Side-chain replacements in a minibinder against a HigA antidote protein

A phenylalanine stands out on a loop near the start of the target, an addiction module antidote protein of the HigA family from Bacteroidota. Two of the three helices of a 63-residue minibinder meet at this residue.

Target sequence: MANVFDKEGNEFRTPIAFHPGEFLLEEVEERGLKKTDFAKSIGMLPGNLSELFKGKRNINARIAVKLEIALGISAEYWLGLQSVYDLTIAREMEQV

Starting binder: SIEEAARLLQDALSYLDAGDVKNAKRSLRKAKVILRELARKNQPPRLAVIHKYFTMKAKEMAQ

Computed backbone of the complex, before any changes:
Amino acid sequence: MANVFDKEGNEFRTPIAFHPGEFLLEEVEERGLKKTDFAKSIGMLPGNLSELFKGKRNINARIAVKLEIALGISAEYWLGLQSVYDLTIAREMEQV
Amino acid sequence: SIEEAARLLQDALSYLDAGDVKNAKRSLRKAKVILRELARKNQPPRLAVIHKYFTMKAKEMAQ
């Protein structure tokens, strides 16, 4: 399995969390897509898409499949990004 | 390949630790090409997150 390791030989974990909406916004912008047109293409209200970009709305399986159809990037990738975010947040909450 | 992307990110981490912004950015650009090519199949979400973090750090060090 491909991986990156820290100096102690443990799997590298980022010290800050990145919401999957940031990755989606970057992809939409890199493709030159208009946000309102993109929202329509995935059956999402523009306001809800804005919340997703801002990290106030999470990606679920239904959204992930719509993203796969619209962008050709697998649903598993989007759900994986959500999982990495959720775990990073949860681990931070276990620290004082 | 996924293994090559991971190696480039490992290199980038070493360069960032050494303050070598130029080589860190070069490794990150190469890694991004590979990660985007893999996006349609099974791009590893963890490597994408790591790449984003290292890119942020390299930009901070270049100012």
């Amino acid at each position: 399995m491909a991986n990156v390791f820290d100096k102690e030989g443990n799997e590298f974990r980022t010290p800050i969390a990145f919401h999957p909406g940031e990755f989606l916004l970057e992809e939409v912008e890199e493709r030159g897509l208009k946000k309102t047109d993109f929202a329509k293409s995935i059956g999402m209200l523009p306001g809800n898409l804005s919340e997703l970009f801002k990290g106030k709305r999470n990606i679920n399986a239904r959204i992930a499949v719509k993203l796969e159809i619209a962008l050709g990037i697998s649903a598993e990738y989007w759900l994986g990004l959500q999982s990495v975010y959720d775990l990073t947040i949860a681990r931070e909450m276990e620290q004082v | 390949s996924i293994e090559e992307a991971a190696r480039l990110l490992q290199d980038a981490l070493s360069y960032l630790d050494a303050g070598d912004v130029k080589n860190a950015k070069r490794s990150l650009r190469k890694a991004k090409v590979i990660l985007r090519e893999l996006a349609r199949k099974n791009q590893p979400p963890r490597l994408a997150v790591i790449h984003k973090y290292f890119t942020m750090k390299a930009k901070e060090m270049a100012q």

That phenylalanine is target F12. The site also takes in the target's N-terminal loop around V4, a nonpolar patch with F18, F23 and V84, an acidic stretch with E26, E27 and E30, and a helix bearing Y77. All structures and outcomes here are computed, and none has been checked by experiment. Each mutant is made from and compared with the template, meaning the best design so far.

1. What does V49L do? Prediction: The mutant is expected to bind more tightly and becomes the template. Valine on binder helix 3 rests against target F23 and V84, while the longer leucine also reaches F18 and L81, which may help in this setting. Contacts shift elsewhere too: binder A39 takes over from Q43 against target Y77.

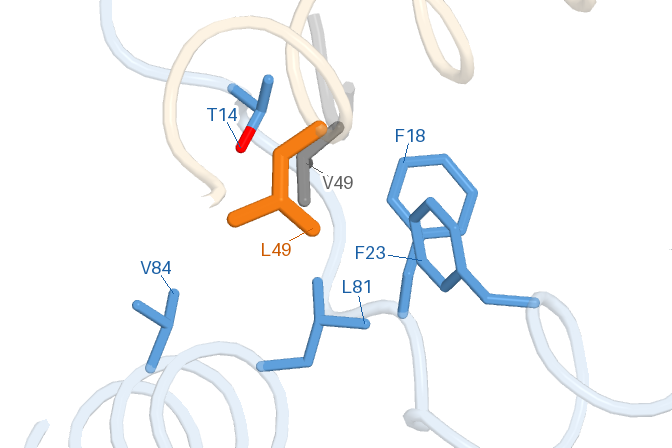
V49L is shown beside target F18, F23, L81 and V84, with the old side chain gray, the new one orange and target residues blue. Only one of the repeated predictions is pictured each time, with dashes for its possible hydrogen bonds; the text counts only contacts that most of the models share.

2. How does Q43E+L49A fare? Prediction: The modelled interface deteriorates sharply. Alanine only grazes the nonpolar patch that leucine covered, while binder loop residue 43 brushes target Y77 as either glutamine or glutamate. Lost packing and the added negative charge are both possible causes, and this pair cannot separate them.

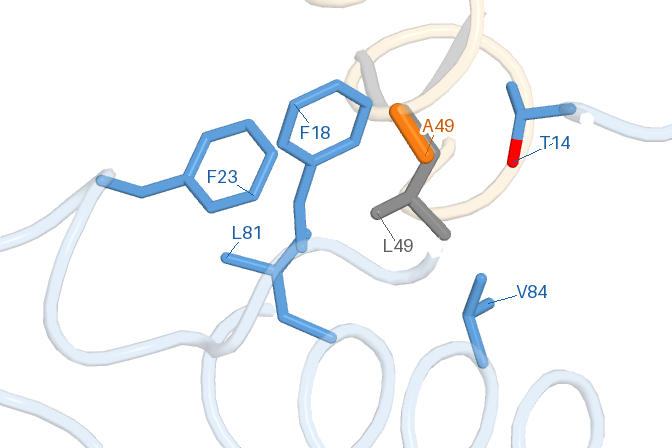
L49A is shown with target T14, F18, F23, L81 and V84.

3. What follows from A6G+K32Q? Prediction: Computed affinity decreases greatly. On binder helix 1, alanine sits against target A2, whereas glycine only skims that loop and generally makes a helix less stable. On helix 2, neutral glutamine gives up lysine's salt bridge to target E26. Neither replacement can be blamed from this mutant alone.

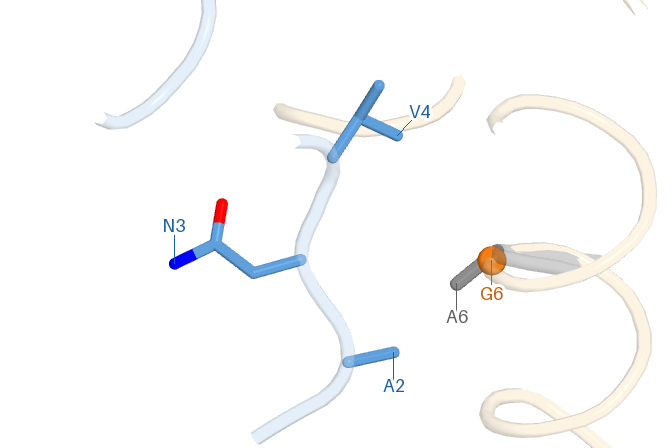
A6G appears beside target A2, N3 and V4.

4. What about K32Q+P45V? Prediction: The modelled interaction gets much weaker. In the template, binder K32 pairs with target E26, and P45, at the start of helix 3, nestles against target Y77, G80 and L81. The mutant cannot be placed reliably, so its contacts are unknown. Proline may both start the helix and fit this surface, but its role is not isolated.

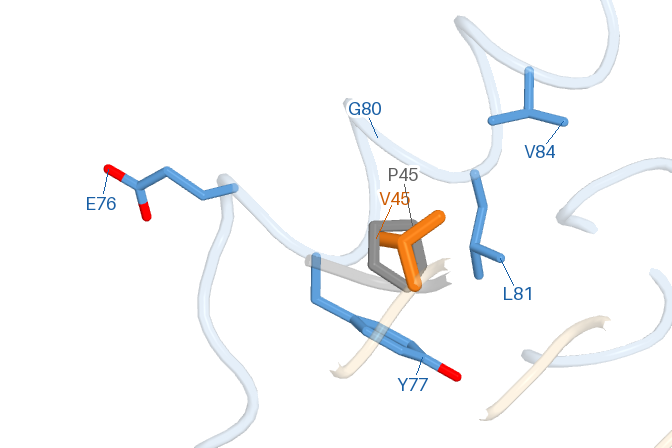
P45V is drawn with target Y77, G80 and L81.

5. How does R36Y+A39I compare? Prediction: This mutant is expected to bind far more weakly, and its position on the target is uncertain. On the template's helix 2, R36 forms a salt bridge with target E30, while A39 lies against target I73 and Y77 and hydrogen-bonds to S74, backbone to backbone. Tyrosine removes the charge, and branched isoleucine might crowd that close approach.

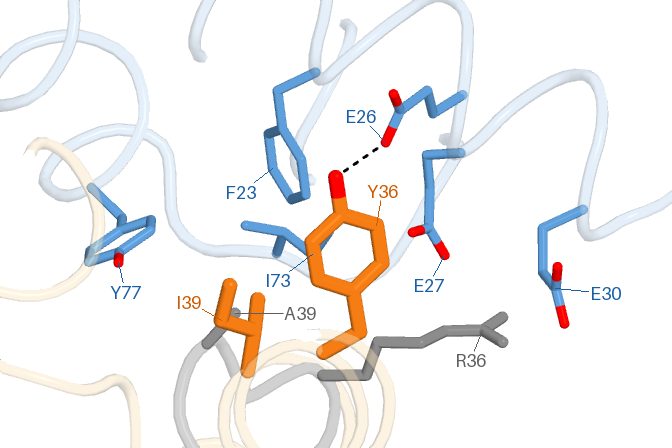
R36Y and A39I are shown with target E27, E30, I73 and Y77.

6. What is the effect of I2P+N42G? Prediction: The modelled interface improves greatly, and both replacements enter the template. In the binder's loop, asparagine leans on target S74 and E76; glycine instead makes a backbone hydrogen bond to S74, and binder A39 gains one as well. A more flexible loop may settle closer. Proline has less contact with target A2 than isoleucine had, but could suit the start of helix 1, so the credit stays with the pair.

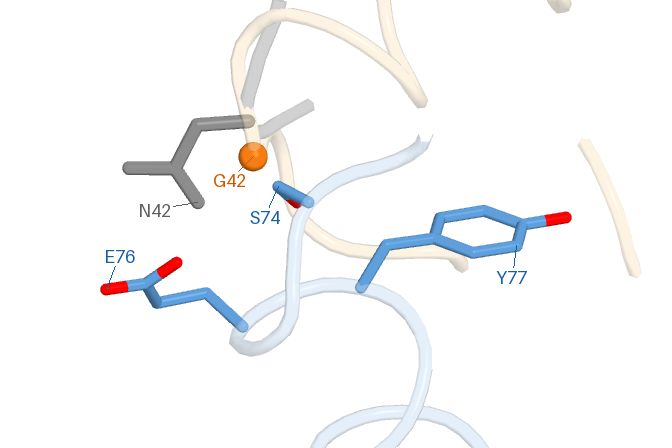
N42G appears with target S74, E76 and Y77.

7. What happens with Q10I+L49V? Prediction: Computed affinity decreases. On binder helix 1, isoleucine trades glutamine's hydrogen bond to the backbone of target F5 for nonpolar contact with V4. Valine keeps target F23 and V84 but falls short of F18 and L81. Binder P45 also loses target Y77, and binder F54 loses target V4. Either replacement could contribute.

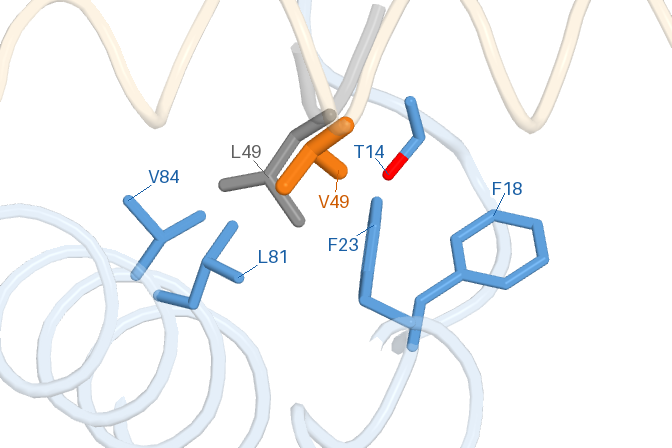
L49V is drawn beside target F18, F23, L81 and V84.

8. How does Q10I+R40S turn out? Prediction: The modelled interaction gets weaker. Binder residue 40, on helix 2, only skirts the target loop around G72 and I73 as either arginine or serine. Isoleucine again gives up the hydrogen bond to target F5. That recurring loss makes Q10I a suspect, although it is not tested alone.

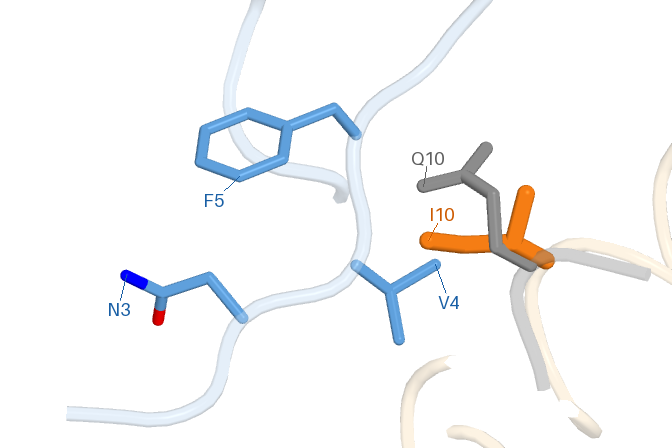
Q10I is shown with target N3, V4 and F5.

9. What does E3M+R46H do? Prediction: The pair is expected to be tolerated, with about the same affinity, and the template stays. Methionine on binder helix 1 makes fuller contact with target A2 than glutamate does. On helix 3, histidine exchanges arginine's hydrogen bond to target N3 for one to the backbone of A2, and rests on target M1. The new contacts may simply offset the old.

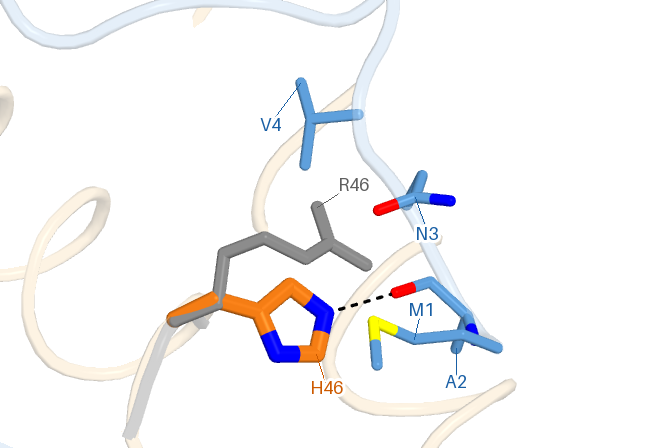
R46H appears beside target M1, A2, N3 and V4.

10. How does L9F fare? Prediction: The replacement is expected to be severely damaging. Leucine and phenylalanine both meet target V4 from binder helix 1, but in the mutant binder F54 no longer does. The larger, rigid ring may disturb the way helices 1 and 3 close around that valine.

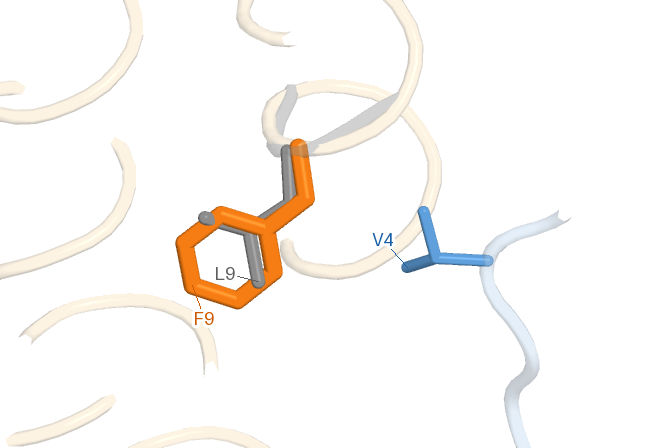
L9F is drawn with target V4.

11. What comes of P44G? Prediction: Computed affinity is essentially unchanged, and the template keeps proline. This binder loop residue has no lasting target contact as proline and only brushes target Y77 as glycine. Binder R46 loses its hydrogen bond to target N3, apparently at little cost.

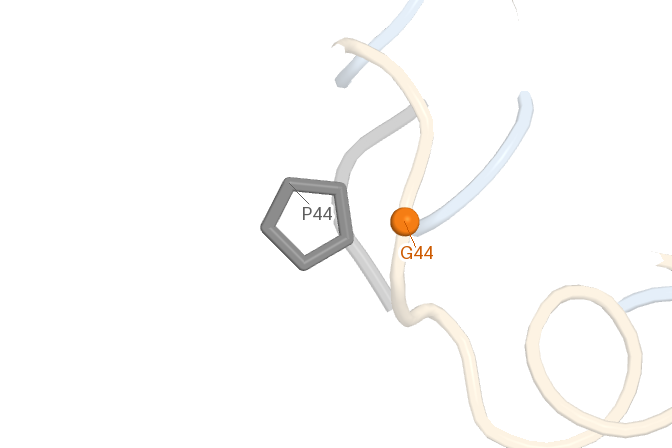
P44G is shown in close-up, with no target residue near enough to draw.

12. What is the effect of F54N? Prediction: The modelled interface deteriorates badly, leaving no dependable placement for the binder. Phenylalanine on helix 3 lies against target V4 and F12. Small, polar asparagine is a poor match for those hydrophobic side chains, which suggests that this position needs a large nonpolar surface.

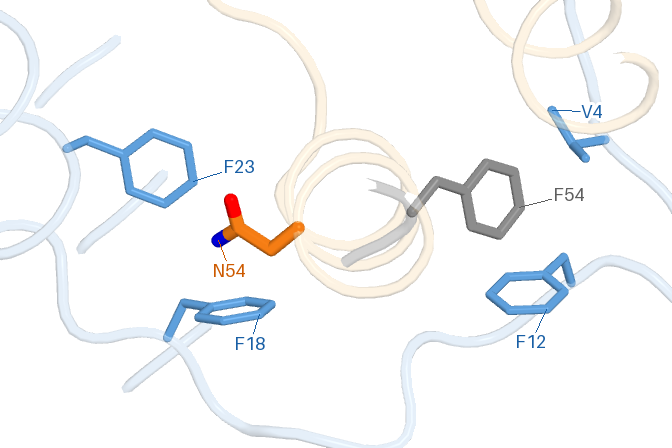
F54N is shown with target V4, F12, F18 and F23.

13. How does Q10Y+R40L compare? Prediction: The mutant is expected to bind much more weakly. Tyrosine rests on target F5 without glutamine's hydrogen bond, and leucine settles against target G72 and I73. Meanwhile binder A39 loses its backbone pairing with target S74, binder K32 its salt bridge to target E30, and binder A6 its contact with target A2. The added packing seems not to repay these losses.

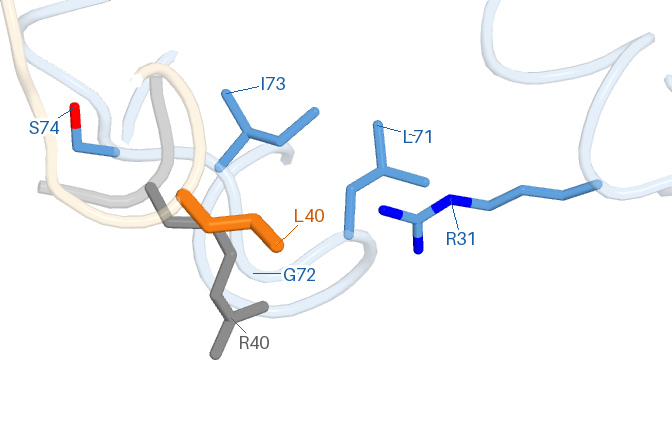
R40L appears with target R31, L71, G72, I73 and S74.

14. What happens with L13P+L47K? Prediction: Computed affinity decreases steeply, and the binder sits differently on the target. Proline loses leucine's contact with target F12 and probably distorts helix 1. On helix 3, residue 47 moves from the fringe of target A2 and V4 to lie against V84, likely a reflection of the altered placement. The two effects cannot be separated.

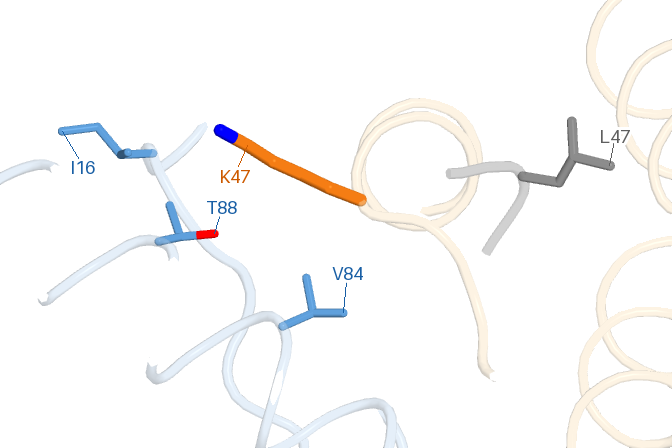
L47K is drawn with target I16, V84 and T88.

15. What about P44G+L49V? Prediction: The modelled interaction gets stronger, and this mutant becomes the template. Glycine lightly touches target Y77, and valine keeps target F23 and V84 while giving up F18 and L81. These contacts do not explain the gain. Since P44G alone was neutral and leucine earlier outranked valine, the preference at binder position 49 may depend on the nearby loop.

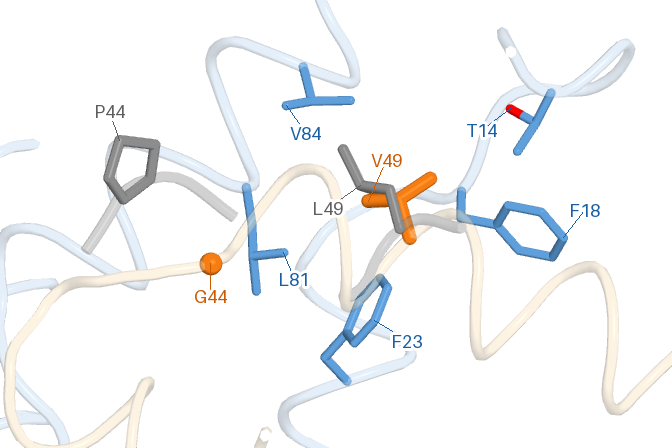
P44G and L49V are shown with target F18, F23, L81 and V84.

16. What does V49A do? Prediction: Computed affinity holds about level, and valine stays in the template. Alanine makes only glancing contact with target T14, F18, F23 and V84. Given the large loss with Q43E+L49A, either Q43E mattered there or the present template depends less on bulk at position 49.

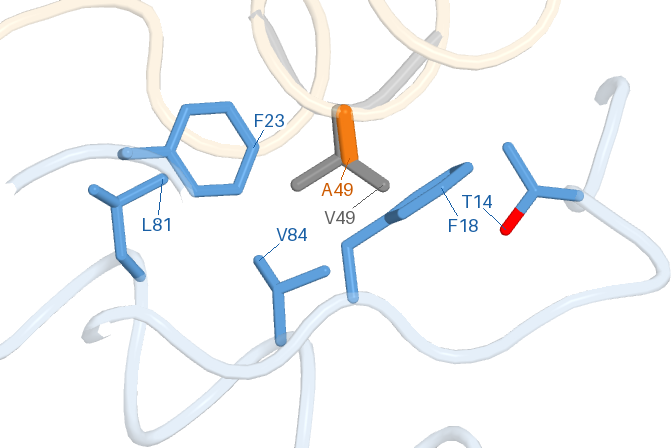
V49A appears beside target T14, F18, F23 and V84.

17. How does R36N+F54W turn out? Prediction: The modelled interface is about as good as before, and the template is retained. Asparagine drops arginine's salt bridges to target E27 and E30, but also its likely repulsion from target R31. Tryptophan keeps target F12 and lets go of V4. Although binder L13 and K32 also lose contacts, an aromatic ring at 54 may preserve enough of the fit.

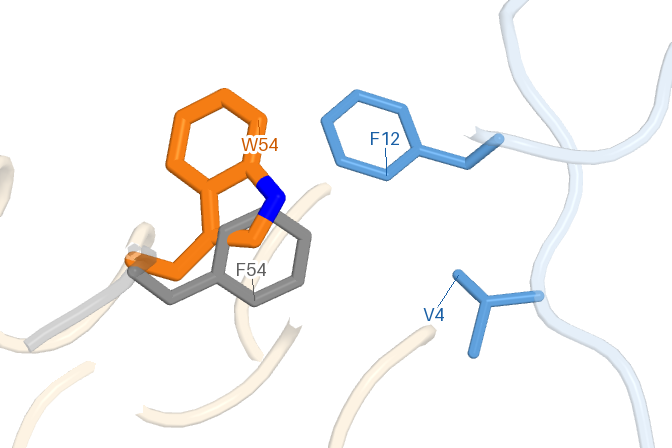
F54W is drawn with target V4 and F12.

18. What follows from D11S+A39R? Prediction: The modelled interaction hardly changes in strength, so neither replacement is kept. Binder residue 11, on helix 1, has no persistent target contact in either form. Arginine at 39 retains the backbone pairing with target S74 and the contact with Y77, adding I73 and a salt bridge to E27. Its closeness to positively charged target R31 may cancel those gains.

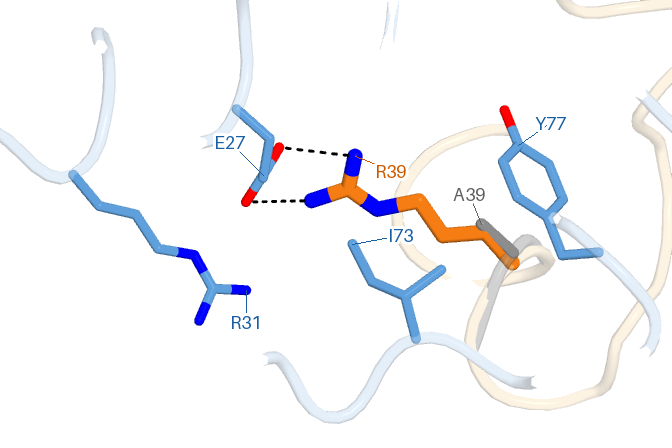
A39R is shown with target E27, R31, I73 and Y77.

19. How does K32Q fare? Prediction: It is expected to be tolerated, with little change in affinity, and the template stands. Glutamine loses lysine's salt bridges to target E26 and E30, which may be worth little if water competes for the charges. This points toward A6G and P45V in mutants 3 and 4, although those had an earlier template.

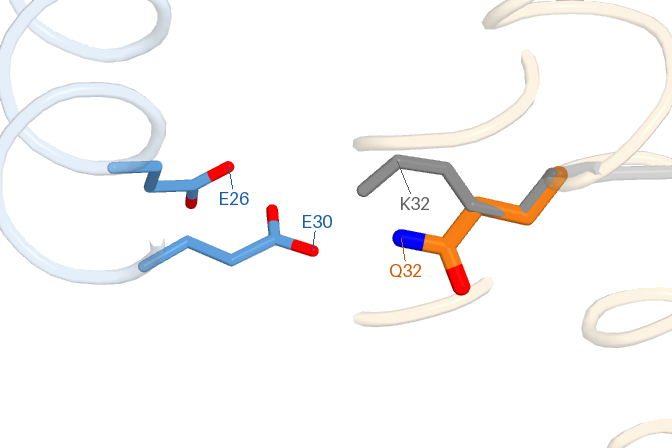
K32Q appears beside target E26 and E30.

The best design overall carries I2P+N42G+P44G, with position 49 back at its starting valine. It is predicted to bind far more tightly than the starting binder, and its interface is modelled with confidence.

Final binder: SPEEAARLLQDALSYLDAGDVKNAKRSLRKAKVILRELARKGQGPRLAVIHKYFTMKAKEMAQ

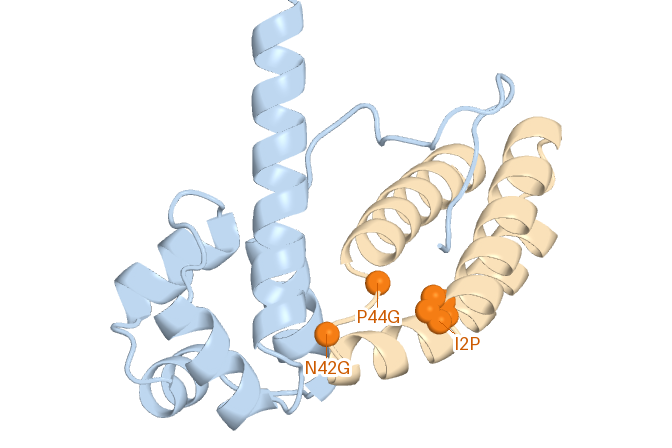
The whole final complex is shown with the target pale blue, the binder pale orange and the side chains that differ from the start as orange spheres.

What does this target want from a binder? The predictions favor a fitted hydrophobic surface around target V4 and F12, supplied by binder L9, L13, I50, Y53 and F54. Single replacements give the clearest evidence: position 9 prefers leucine to phenylalanine, and position 54 prefers an aromatic ring to asparagine. Paired replacements suggest keeping binder A6 and the hydrogen-bonding Q10, and avoiding proline at 13.

Near target S74 and Y77, the predictions favor backbone hydrogen bonds from binder residues 39 and 42, with glycines at 42 and 44 and proline at 45, though the support comes from paired replacements. Binder position 49 suits a nonpolar side chain against target F23 and V84, with the best size depending on the template. The salt bridges from binder K32 and R36 appear dispensable in the final template when either residue is replaced, and a mutant adding one at 39 brings no predicted gain. The changes to avoid are those that crowd or strip the surface around target V4 and F12, or that trade hydrogen bonds to the target's backbone for extra nonpolar contact.